# Minibinder design against an Lrp/AsnC family transcriptional regulator from Comamonadaceae

A leucine on one of the target's helices is the busiest point of this site: four side chains of the starting minibinder converge on it. The target is an Lrp/AsnC family transcriptional regulator from Comamonadaceae, and the sequence used here may be one domain of it. A structure prediction model supplies every structure and every binding outcome on this page; no assay has tested any of them.

Target sequence: MSAPALDLKDRRIIQALLENARVSFSQIGRCIGLSQPAVSERVRRLERLGVITGYGARVNNAALGLDVQVIIRVRTQFGHAPACLDLCARLPQVLDVYKVTGEDSFVLRCAFAGPGELDQVVTKFALYGLVTTSVVLAHAISRPPRLTRDAS

Starting minibinder, 72 residues: SEEVRRQLIRLEMQQISLMDQIDEKQNAGDKAEVRRLKAEFRKISARYSALAPQMTQEEYEEVVREARRLSQ

In silico complex, binder last:
Amino acid sequence: MSAPALDLKDRRIIQALLENARVSFSQIGRCIGLSQPAVSERVRRLERLGVITGYGARVNNAALGLDVQVIIRVRTQFGHAPACLDLCARLPQVLDVYKVTGEDSFVLRCAFAGPGELDQVVTKFALYGLVTTSVVLAHAISRPPRLTRDAS
Amino acid sequence: SEEVRRQLIRLEMQQISLMDQIDEKQNAGDKAEVRRLKAEFRKISARYSALAPQMTQEEYEEVVREARRLSQ
Repeated sequence: MSAPALDLKDRRIIQALLENARVSFSQIGRCIGLSQPAVSERVRRLERLGVITGYGARVNNAALGLDVQVIIRVRTQFGHAPACLDLCARLPQVLDVYKVTGEDSFVLRCAFAGPGELDQVVTKFALYGLVTTSVVLAHAISRPPRLTRDAS
Repeated sequence: SEEVRRQLIRLEMQQISLMDQIDEKQNAGDKAEVRRLKAEFRKISARYSALAPQMTQEEYEEVVREARRLSQ
């Protein structure tokens, strides 16, 4: 997103929504010196421009019975990366897929009900190459991107 | 390279089918059959990898899409 410049009030609106998407536009407006309709119009513009791509709830996986979160790295065999990606797309346990540089082809974030389900999924990925798993012990820091205006 | 492309599509379709069979036998608890099916999958992977240096990454992506489409 390089072309449209975001002014300071746009950035403050985005930051407020990144911290709490349920904050009222009236409350945002009081903080940044805009009326509620002016905040609403800016939010709609940010949505149309694709600066704001969506909204969602963050959910405690354990409350959904998803007790195990695992980072899976797959170094695919020569020529097998597309088939591995197709497998990722078909497995609901795979929440994120990152195609990465370096020795691995993909880094996956996955959630499972337990170790048995993890084993079944890892076994499938092992058919495509070398698999490394790291059980997530804690989501230690989770925070929105910082909206700093860097020089240059 | 069209013959190589056709071979890769056939191999990929076989692996899609084998993955479905592996899932079925895992759910049934048939560990011996799962082991056999995985060995077959790996034999096909070896044939696939032997052909892999002949194609670009974009061409492999098309092979996977076509094989999935033909397997539905």

That leucine is Leu127. In the starting design, Met19 on binder helix 1 and Lys38, Phe41 and Arg42 on binder helix 2 all rest against it. Nearby, binder Asp23 forms a salt bridge with target Lys124. Further along helix 2, Ser49 hydrogen-bonds to target His80 and to the backbone of target Phe78. Binder helix 3 covers target Pro82 and Ala83 with Val64, and its Arg68 pairs with target Asp86 while lying close to target Arg90, which carries the same charge.

Each variant below is built on the parent, the best design so far. A change is carried forward only if predicted affinity increases.

## Lys99 and the Phe78 loop

The first variant is Gln57Glu, on binder helix 3, and its predicted affinity rises. Gln57 lies lightly against target Pro82 and Lys99, and Glu57 does the same, so the contacts themselves hardly change. The likely benefit is charge: a negative side chain now sits beside a positive lysine. Glu57 becomes part of the parent.

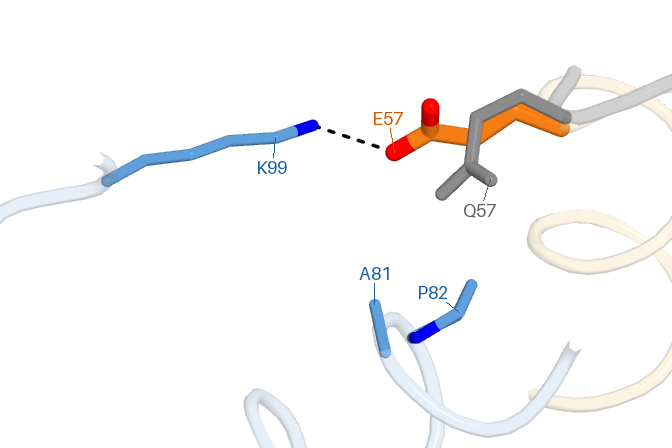
Close-up of Gln57Glu with target Ala81, Pro82 and Lys99; the old side chain is gray, the new one orange and the target's residues blue. Throughout, dashed lines are the polar contacts of just the one model drawn; the text follows the consensus of the predictions, so the two can differ.

Pro53Arg, on binder helix 2, is predicted to be harmful. In the parent, Pro53 makes slight contact with target Phe78. The binder settles in a different pose in this variant, where Arg53 has no lasting contact with the target. The contacts show that the original placement is lost, but not why. The parent keeps Pro53.

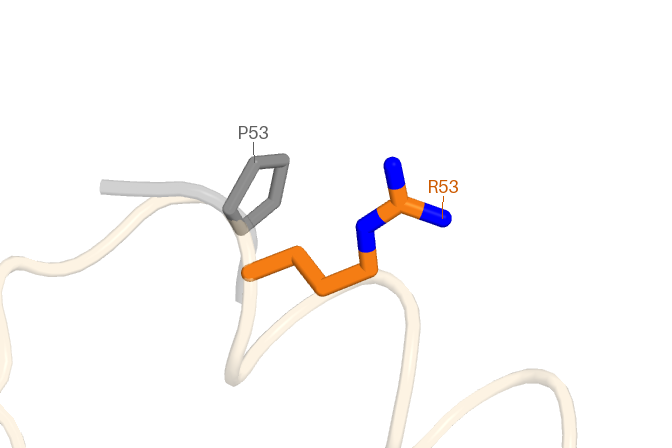
Close-up of Pro53Arg, with the old binder laid onto the new pose; no target residue is close enough to be drawn.

Ala52Ile + Pro53Ser changes two neighbors on helix 2, and predicted affinity falls sharply. Both parent residues touch target Phe78 lightly. Here too the pose differs: Ile52 packs against target Arg30, to which its backbone also hydrogen-bonds, and Ser53 reaches nothing consistently. The larger Ile52 may not fit where Ala52 sat, though the pair cannot be separated. The parent is unchanged.

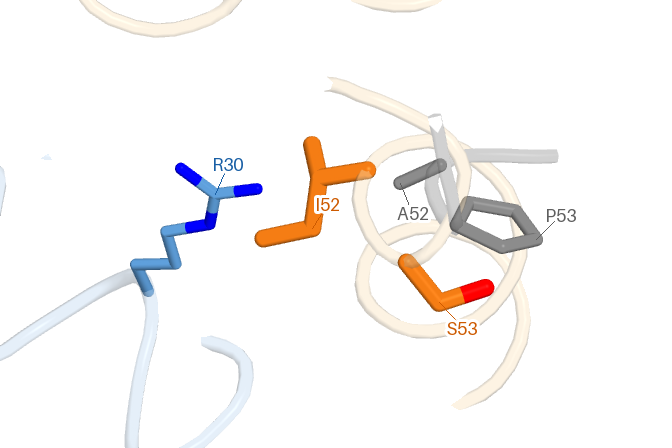
Close-up of Ala52Ile + Pro53Ser, with the old binder laid onto the new pose and target Arg30 drawn.

## The middle of binder helix 2

With Ser45Gly, predicted affinity decreases. Ser45 lies loosely near target Gln77, His80 and Leu127. Gly45 gains a backbone hydrogen bond to His80, Tyr48 packs on target Gly79, and Ser49 bonds to the backbone of Phe78. In exchange, Gln26 loses its packing on target Gln120 and Lys38 its packing on target Thr123. Glycine also makes a helix more flexible, which may contribute. Ser45 stays.

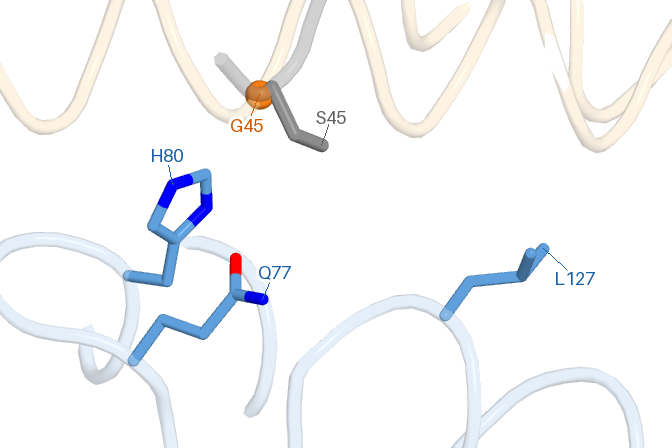
Close-up of Ser45Gly with target Gln77, His80 and Leu127.

Asp20Gly + Ala52His is predicted to be harmful. Asp20, on helix 1, lightly touches target Arg90, and Gly20 gives up that contact along with the opposite charge. His52 touches Phe78 no more firmly than Ala52 does, and Gln26 again loses Gln120. Losing the negative charge near Arg90 is a plausible cost, but the share of each change is unknown. Neither is kept.

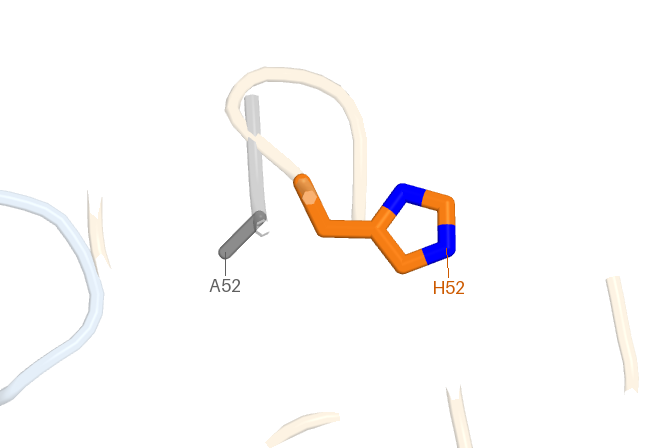
Close-up of the Ala52His change; no target residue is close enough to be drawn.

In the Lys38Ala variant, predicted affinity increases. Lys38 packs on target Thr123 and Leu127, while the much smaller Ala38 only grazes Leu127. Elsewhere, Met19 now packs on target Leu87, and Gln26 hydrogen-bonds to Gln120 through its backbone and to the backbone of Gln120 through its side chain. One inference is that a charged lysine is a poor partner for a greasy leucine. Ala38 joins Glu57 in the parent.

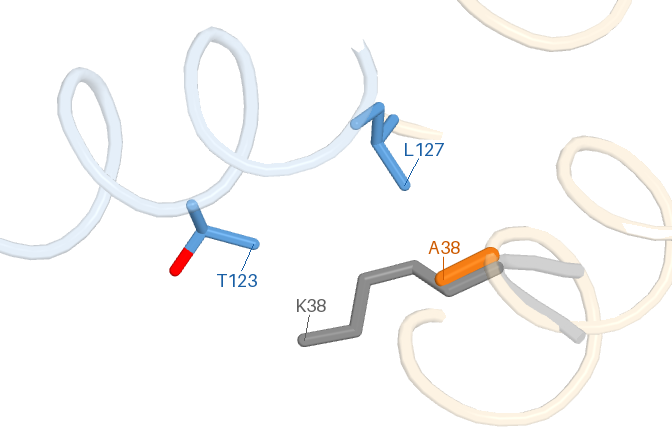
Close-up of Lys38Ala with target Thr123 and Leu127.

## The charged edge: Asp86, Arg90 and Lys99

Arg68His, on helix 3, lowers predicted affinity. Arg68 holds a salt bridge with target Asp86 and packs on target Arg90 despite the matching charge. His68 keeps only a faint contact with Asp86. Met19 also shifts, leaving Leu87 for Leu127. The lost salt bridge is the likeliest reason, so it seems to matter more than relief from the like charge of Arg90. Arg68 remains in the parent.

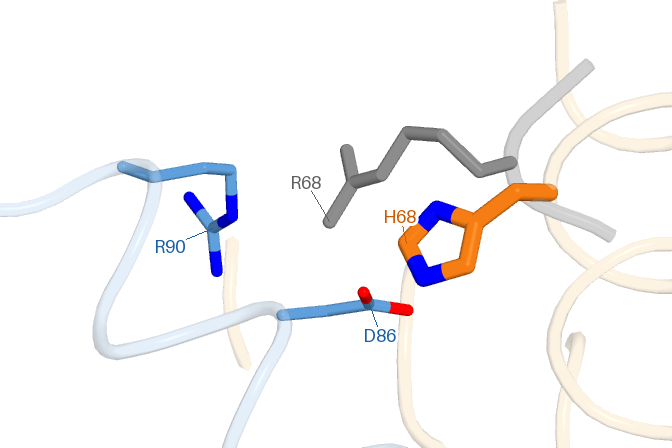
Close-up of Arg68His with target Asp86 and Arg90.

Glu12Tyr + Glu57Gln is another variant whose predicted affinity falls. Tyr12 does well by its contacts, packing on target Ala83 and hydrogen-bonding to its backbone, where Glu12 made only slight contact. Gln15 and Ser45 also gain hydrogen bonds, to His80 and Gln77, and Met19 reaches Leu127. However, Gln57 lacks the salt bridge that Glu57 makes with Lys99 in the parent. Asp23, Glu61 and Val64 also lose packing, on Lys124, Pro82 and Ala83 respectively. The missing charge pair may explain the result, but the two changes are not tested apart. Both glutamates stay.

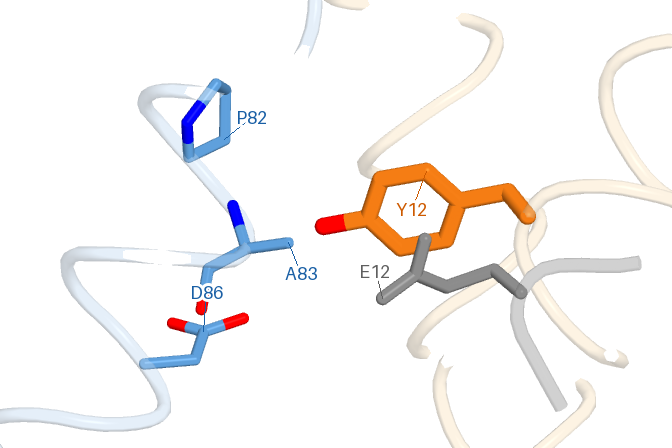
Close-up of the Glu12Tyr change with target Pro82, Ala83 and Asp86.

## Back to His80 and Leu127

Ser45Glu is predicted to be strongly harmful. On paper Glu45 improves on Ser45, which only brushes His80: it packs on that histidine and hydrogen-bonds to it. Met19 gains Leu127 as Arg42 loses it. These contacts do not account for so large a drop, though a bulkier, charged side chain may suit this spot poorly. The parent keeps Ser45.

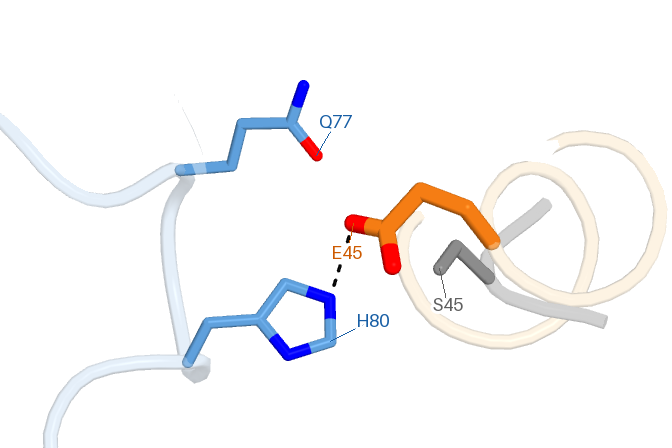
Close-up of Ser45Glu with target Gln77 and His80.

Arg42Ile + Glu61Lys sends predicted affinity down by a large margin. In the parent, Arg42 packs on Leu127 and Glu61 on Pro82. The model cannot place this variant with confidence, so there are no new contacts to interpret and no way to tell which change does the damage. Both are dropped.

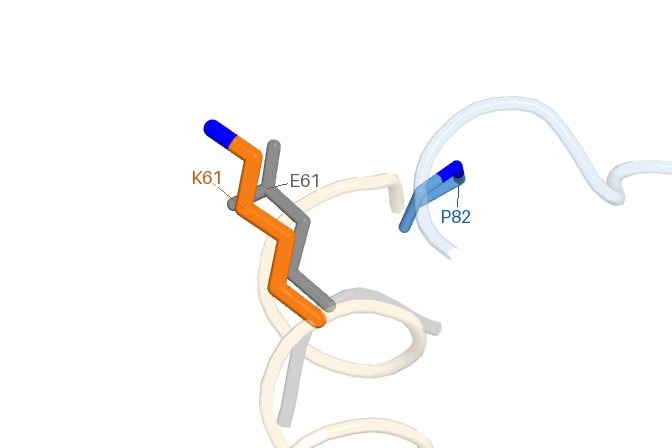
Close-up of the Glu61Lys change with target Pro82.

Met19Val is predicted to be harmless, with affinity about level with the parent. Met19 packs on Leu87, Lys124 and Tyr128, whereas the shorter Val19 rests only lightly on Leu87, Leu127 and Tyr128. Ile22 takes up packing on Leu127 while Arg42 gives it up. Both side chains are nonpolar, and the neighboring isoleucine may make up for the lost reach. With no predicted gain, Met19 stays.

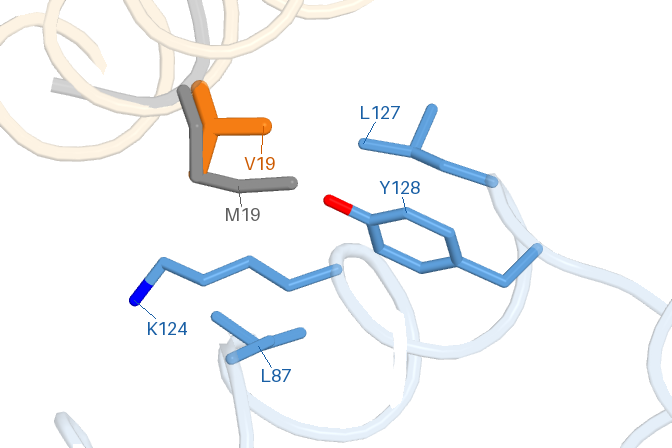
Close-up of Met19Val with target Leu87, Lys124, Leu127 and Tyr128.

For Glu57Arg + Arg68Thr, on helix 3, predicted affinity drops steeply. The parent has salt bridges at both positions, Glu57 with Lys99 and Arg68 with Asp86. No trustworthy pose emerges for the variant. Arg57 would bring a positive charge toward Lys99, and Thr68 has no charge to offer Asp86, so losing both pairs is a reasonable explanation. The parent stands.

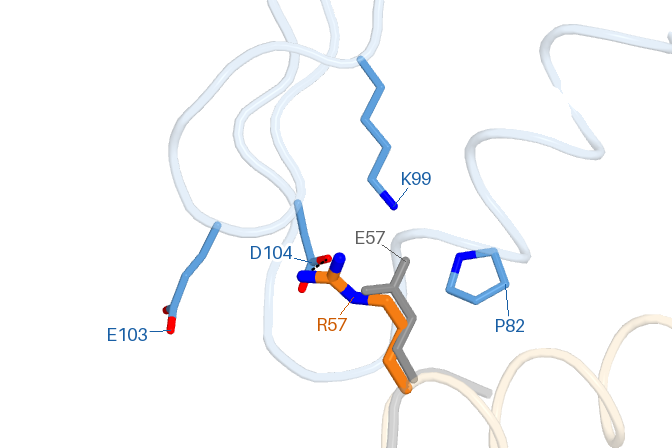
Close-up of the Glu57Arg change with target Pro82, Lys99, Glu103 and Asp104.

## Lys124, Gly79 and the Pro82 shelf

Asp23Gln + Tyr48Gln is predicted to be harmful. Asp23 packs on Lys124 and forms a salt bridge with it; Gln23 keeps a hydrogen bond but has no charge. Tyr48 lightly touches Gly79, and Gln48 lightly touches His80 instead. Replacing a charge pair with a neutral contact may weaken the interface, though Tyr48Gln could also contribute. Neither change is carried forward.

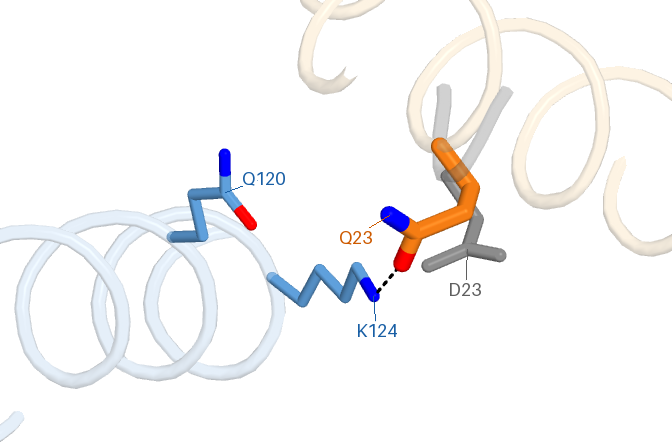
Close-up of the Asp23Gln change with target Gln120 and Lys124.

Arg42Met + Tyr48Arg leaves predicted affinity about where it was. Met42 packs on Leu127 as Arg42 does, and Arg48 replaces a light touch on Gly79 with a hydrogen bond to its backbone. Met19 also packs on Leu127. The central contact survives, which fits the steady result. The parent keeps Arg42 and Tyr48.

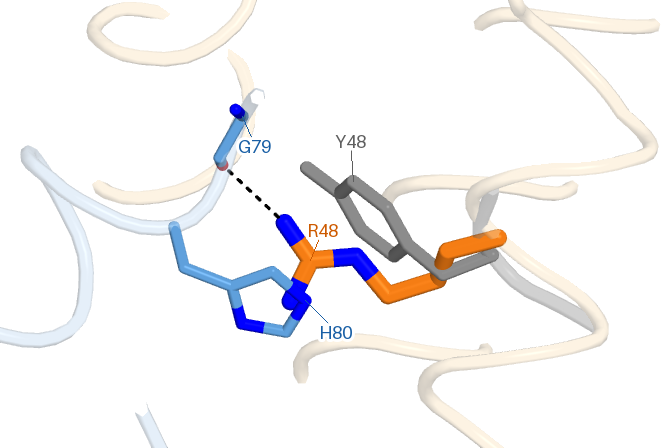
Close-up of the Tyr48Arg change with target Gly79 and His80.

Val64Ala, on helix 3, brings predicted affinity down. Val64 packs on Pro82, Ala83 and Asp86, but Ala64 holds only Pro82. Arg68 stops packing on Arg90, while Tyr48 gains packing on Gly79. The smaller side chain probably covers too little of this surface. Val64 stays.

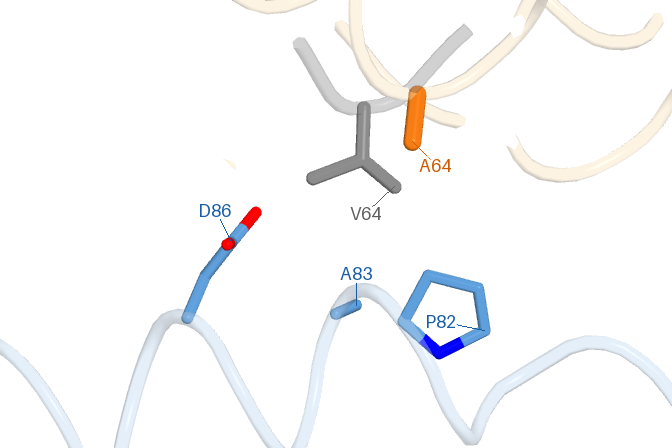
Close-up of Val64Ala with target Pro82, Ala83 and Asp86.

Glu12Arg + Phe41Lys is predicted to be severely harmful. Glu12 makes slight contact with Ala83, and Phe41 packs on Leu127 and Tyr128. The variant's pose is too uncertain to read. Swapping an aromatic ring for a charged chain beside Leu127 is a likely problem, but Glu12Arg is not tested separately. The parent is unchanged.

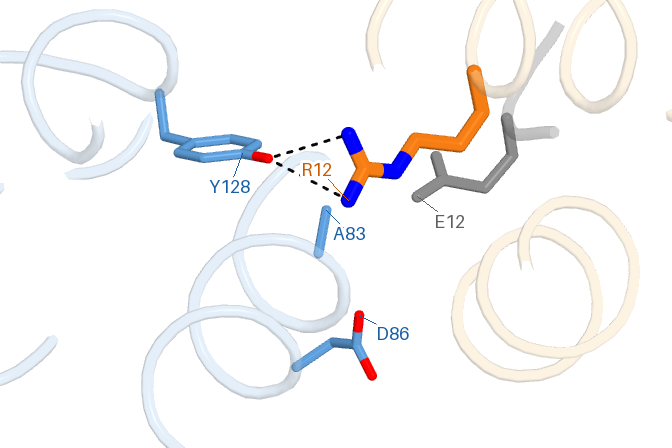
Close-up of the Glu12Arg change with target Ala83, Asp86 and Tyr128.

## Return to Phe78 and Gly79

Pro53Arg + Tyr60Leu raises predicted affinity. Arg53 packs on Phe78, which Pro53 only brushes. Leu60 keeps the packing of Tyr60 on Gly79 but gives up Pro82. Ser49 regains hydrogen bonds to His80 and to the backbone of Phe78, and Met19 packs on Leu127 as Arg42 leaves it. Extra cover over Phe78 may help. Pro53Arg fared badly earlier, but in a parent that still had Lys38 and Tyr60, so its effect appears to depend on its surroundings. Both changes enter the parent.

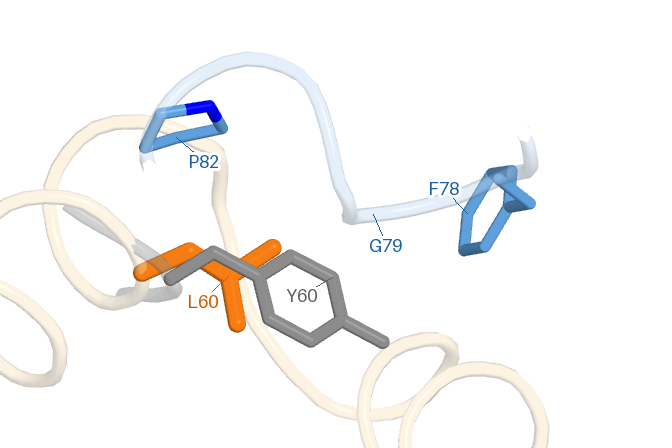
Close-up of the Tyr60Leu change with target Phe78, Gly79 and Pro82.

Leu60Arg makes essentially no difference to predicted affinity. Leu60 packs on Gly79, and Arg60 packs on both Gly79 and Phe78. The position seems to accept either a nonpolar or a charged chain as long as Gly79 stays covered. Leu60 is retained.

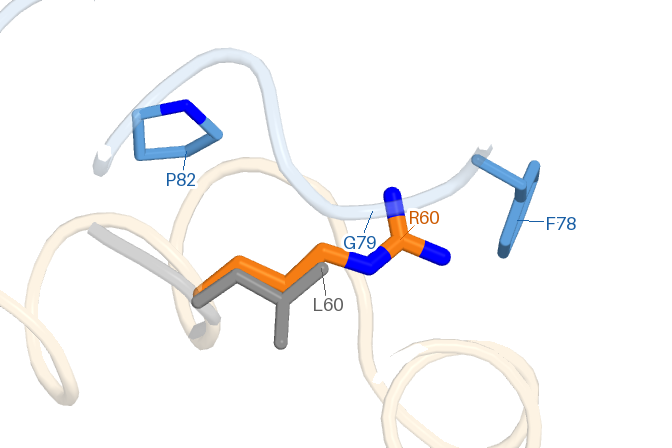
Close-up of Leu60Arg with target Phe78, Gly79 and Pro82.

Glu61Ala is likewise predicted to be harmless, neither gaining nor losing noticeably. Glu61 packs on Pro82, and so does Ala61. Since Pro82 is uncharged, the glutamate's charge may matter little here. The parent keeps Glu61.

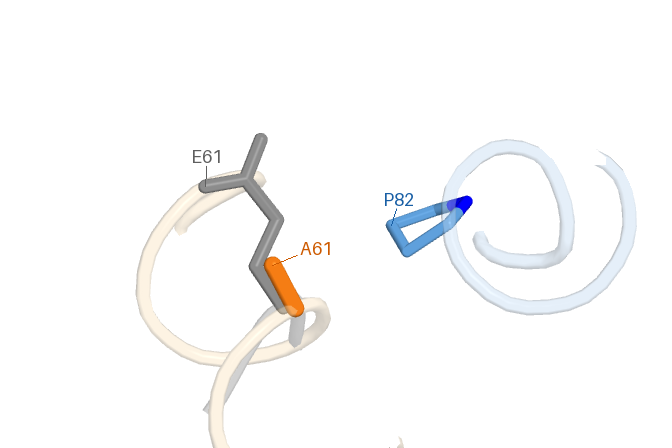
Close-up of Glu61Ala with target Pro82.

## The best design

The best design is the parent with Gln57Glu, Lys38Ala, Pro53Arg and Tyr60Leu. Its predicted affinity is far higher than that of the starting design, and the model places its interface with confidence.

Final minibinder: SEEVRRQLIRLEMQQISLMDQIDEKQNAGDKAEVRRLAAEFRKISARYSALARQMTEEELEEVVREARRLSQ

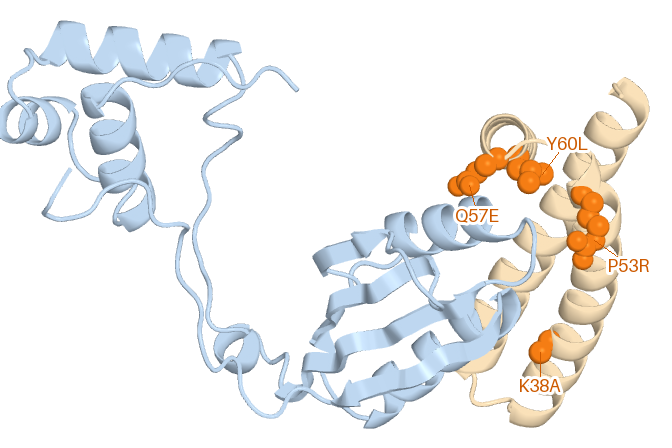
The whole final complex, with the target pale blue, the binder pale orange and the side chains that differ from the start shown as orange spheres.

## What this target wants from a binder

The predictions favor a nonpolar center flanked by matched charges. Around Leu127 and Tyr128, the binder does best with nonpolar side chains at positions 19 and 41. Valine serves about as well as methionine at 19, and Phe41 is best kept, though its only test came alongside another change. At 38, small alanine is favored over lysine. Position 42 appears to accept methionine in place of arginine.

The charged rim needs the right signs. Arg68 facing Asp86 has the clearest support, since histidine alone weakens the prediction. A negative residue at 57 suits Lys99, and Asp23 suits Lys124, although the evidence at 23 comes from a paired change.

Along the His80 and Phe78 loop, Ser45 is worth keeping, as both glycine and glutamate do worse. Ser49 supplies useful hydrogen bonds but is never varied. Ala52 is the safer choice, with the caution that isoleucine and histidine were tried only in pairs. Arg53 is favored together with Leu60 in the later parent, not in the earlier one. Position 60 tolerates leucine or arginine.

Over Pro82 and Ala83, Val64 earns its size, while position 61 can be glutamate or alanine. The main things to avoid are reversing or removing charges opposite Lys99 and Asp86, trimming Val64, and judging a change by its new contacts alone: Glu45 gains contacts with His80 and still fares much worse in the predictions.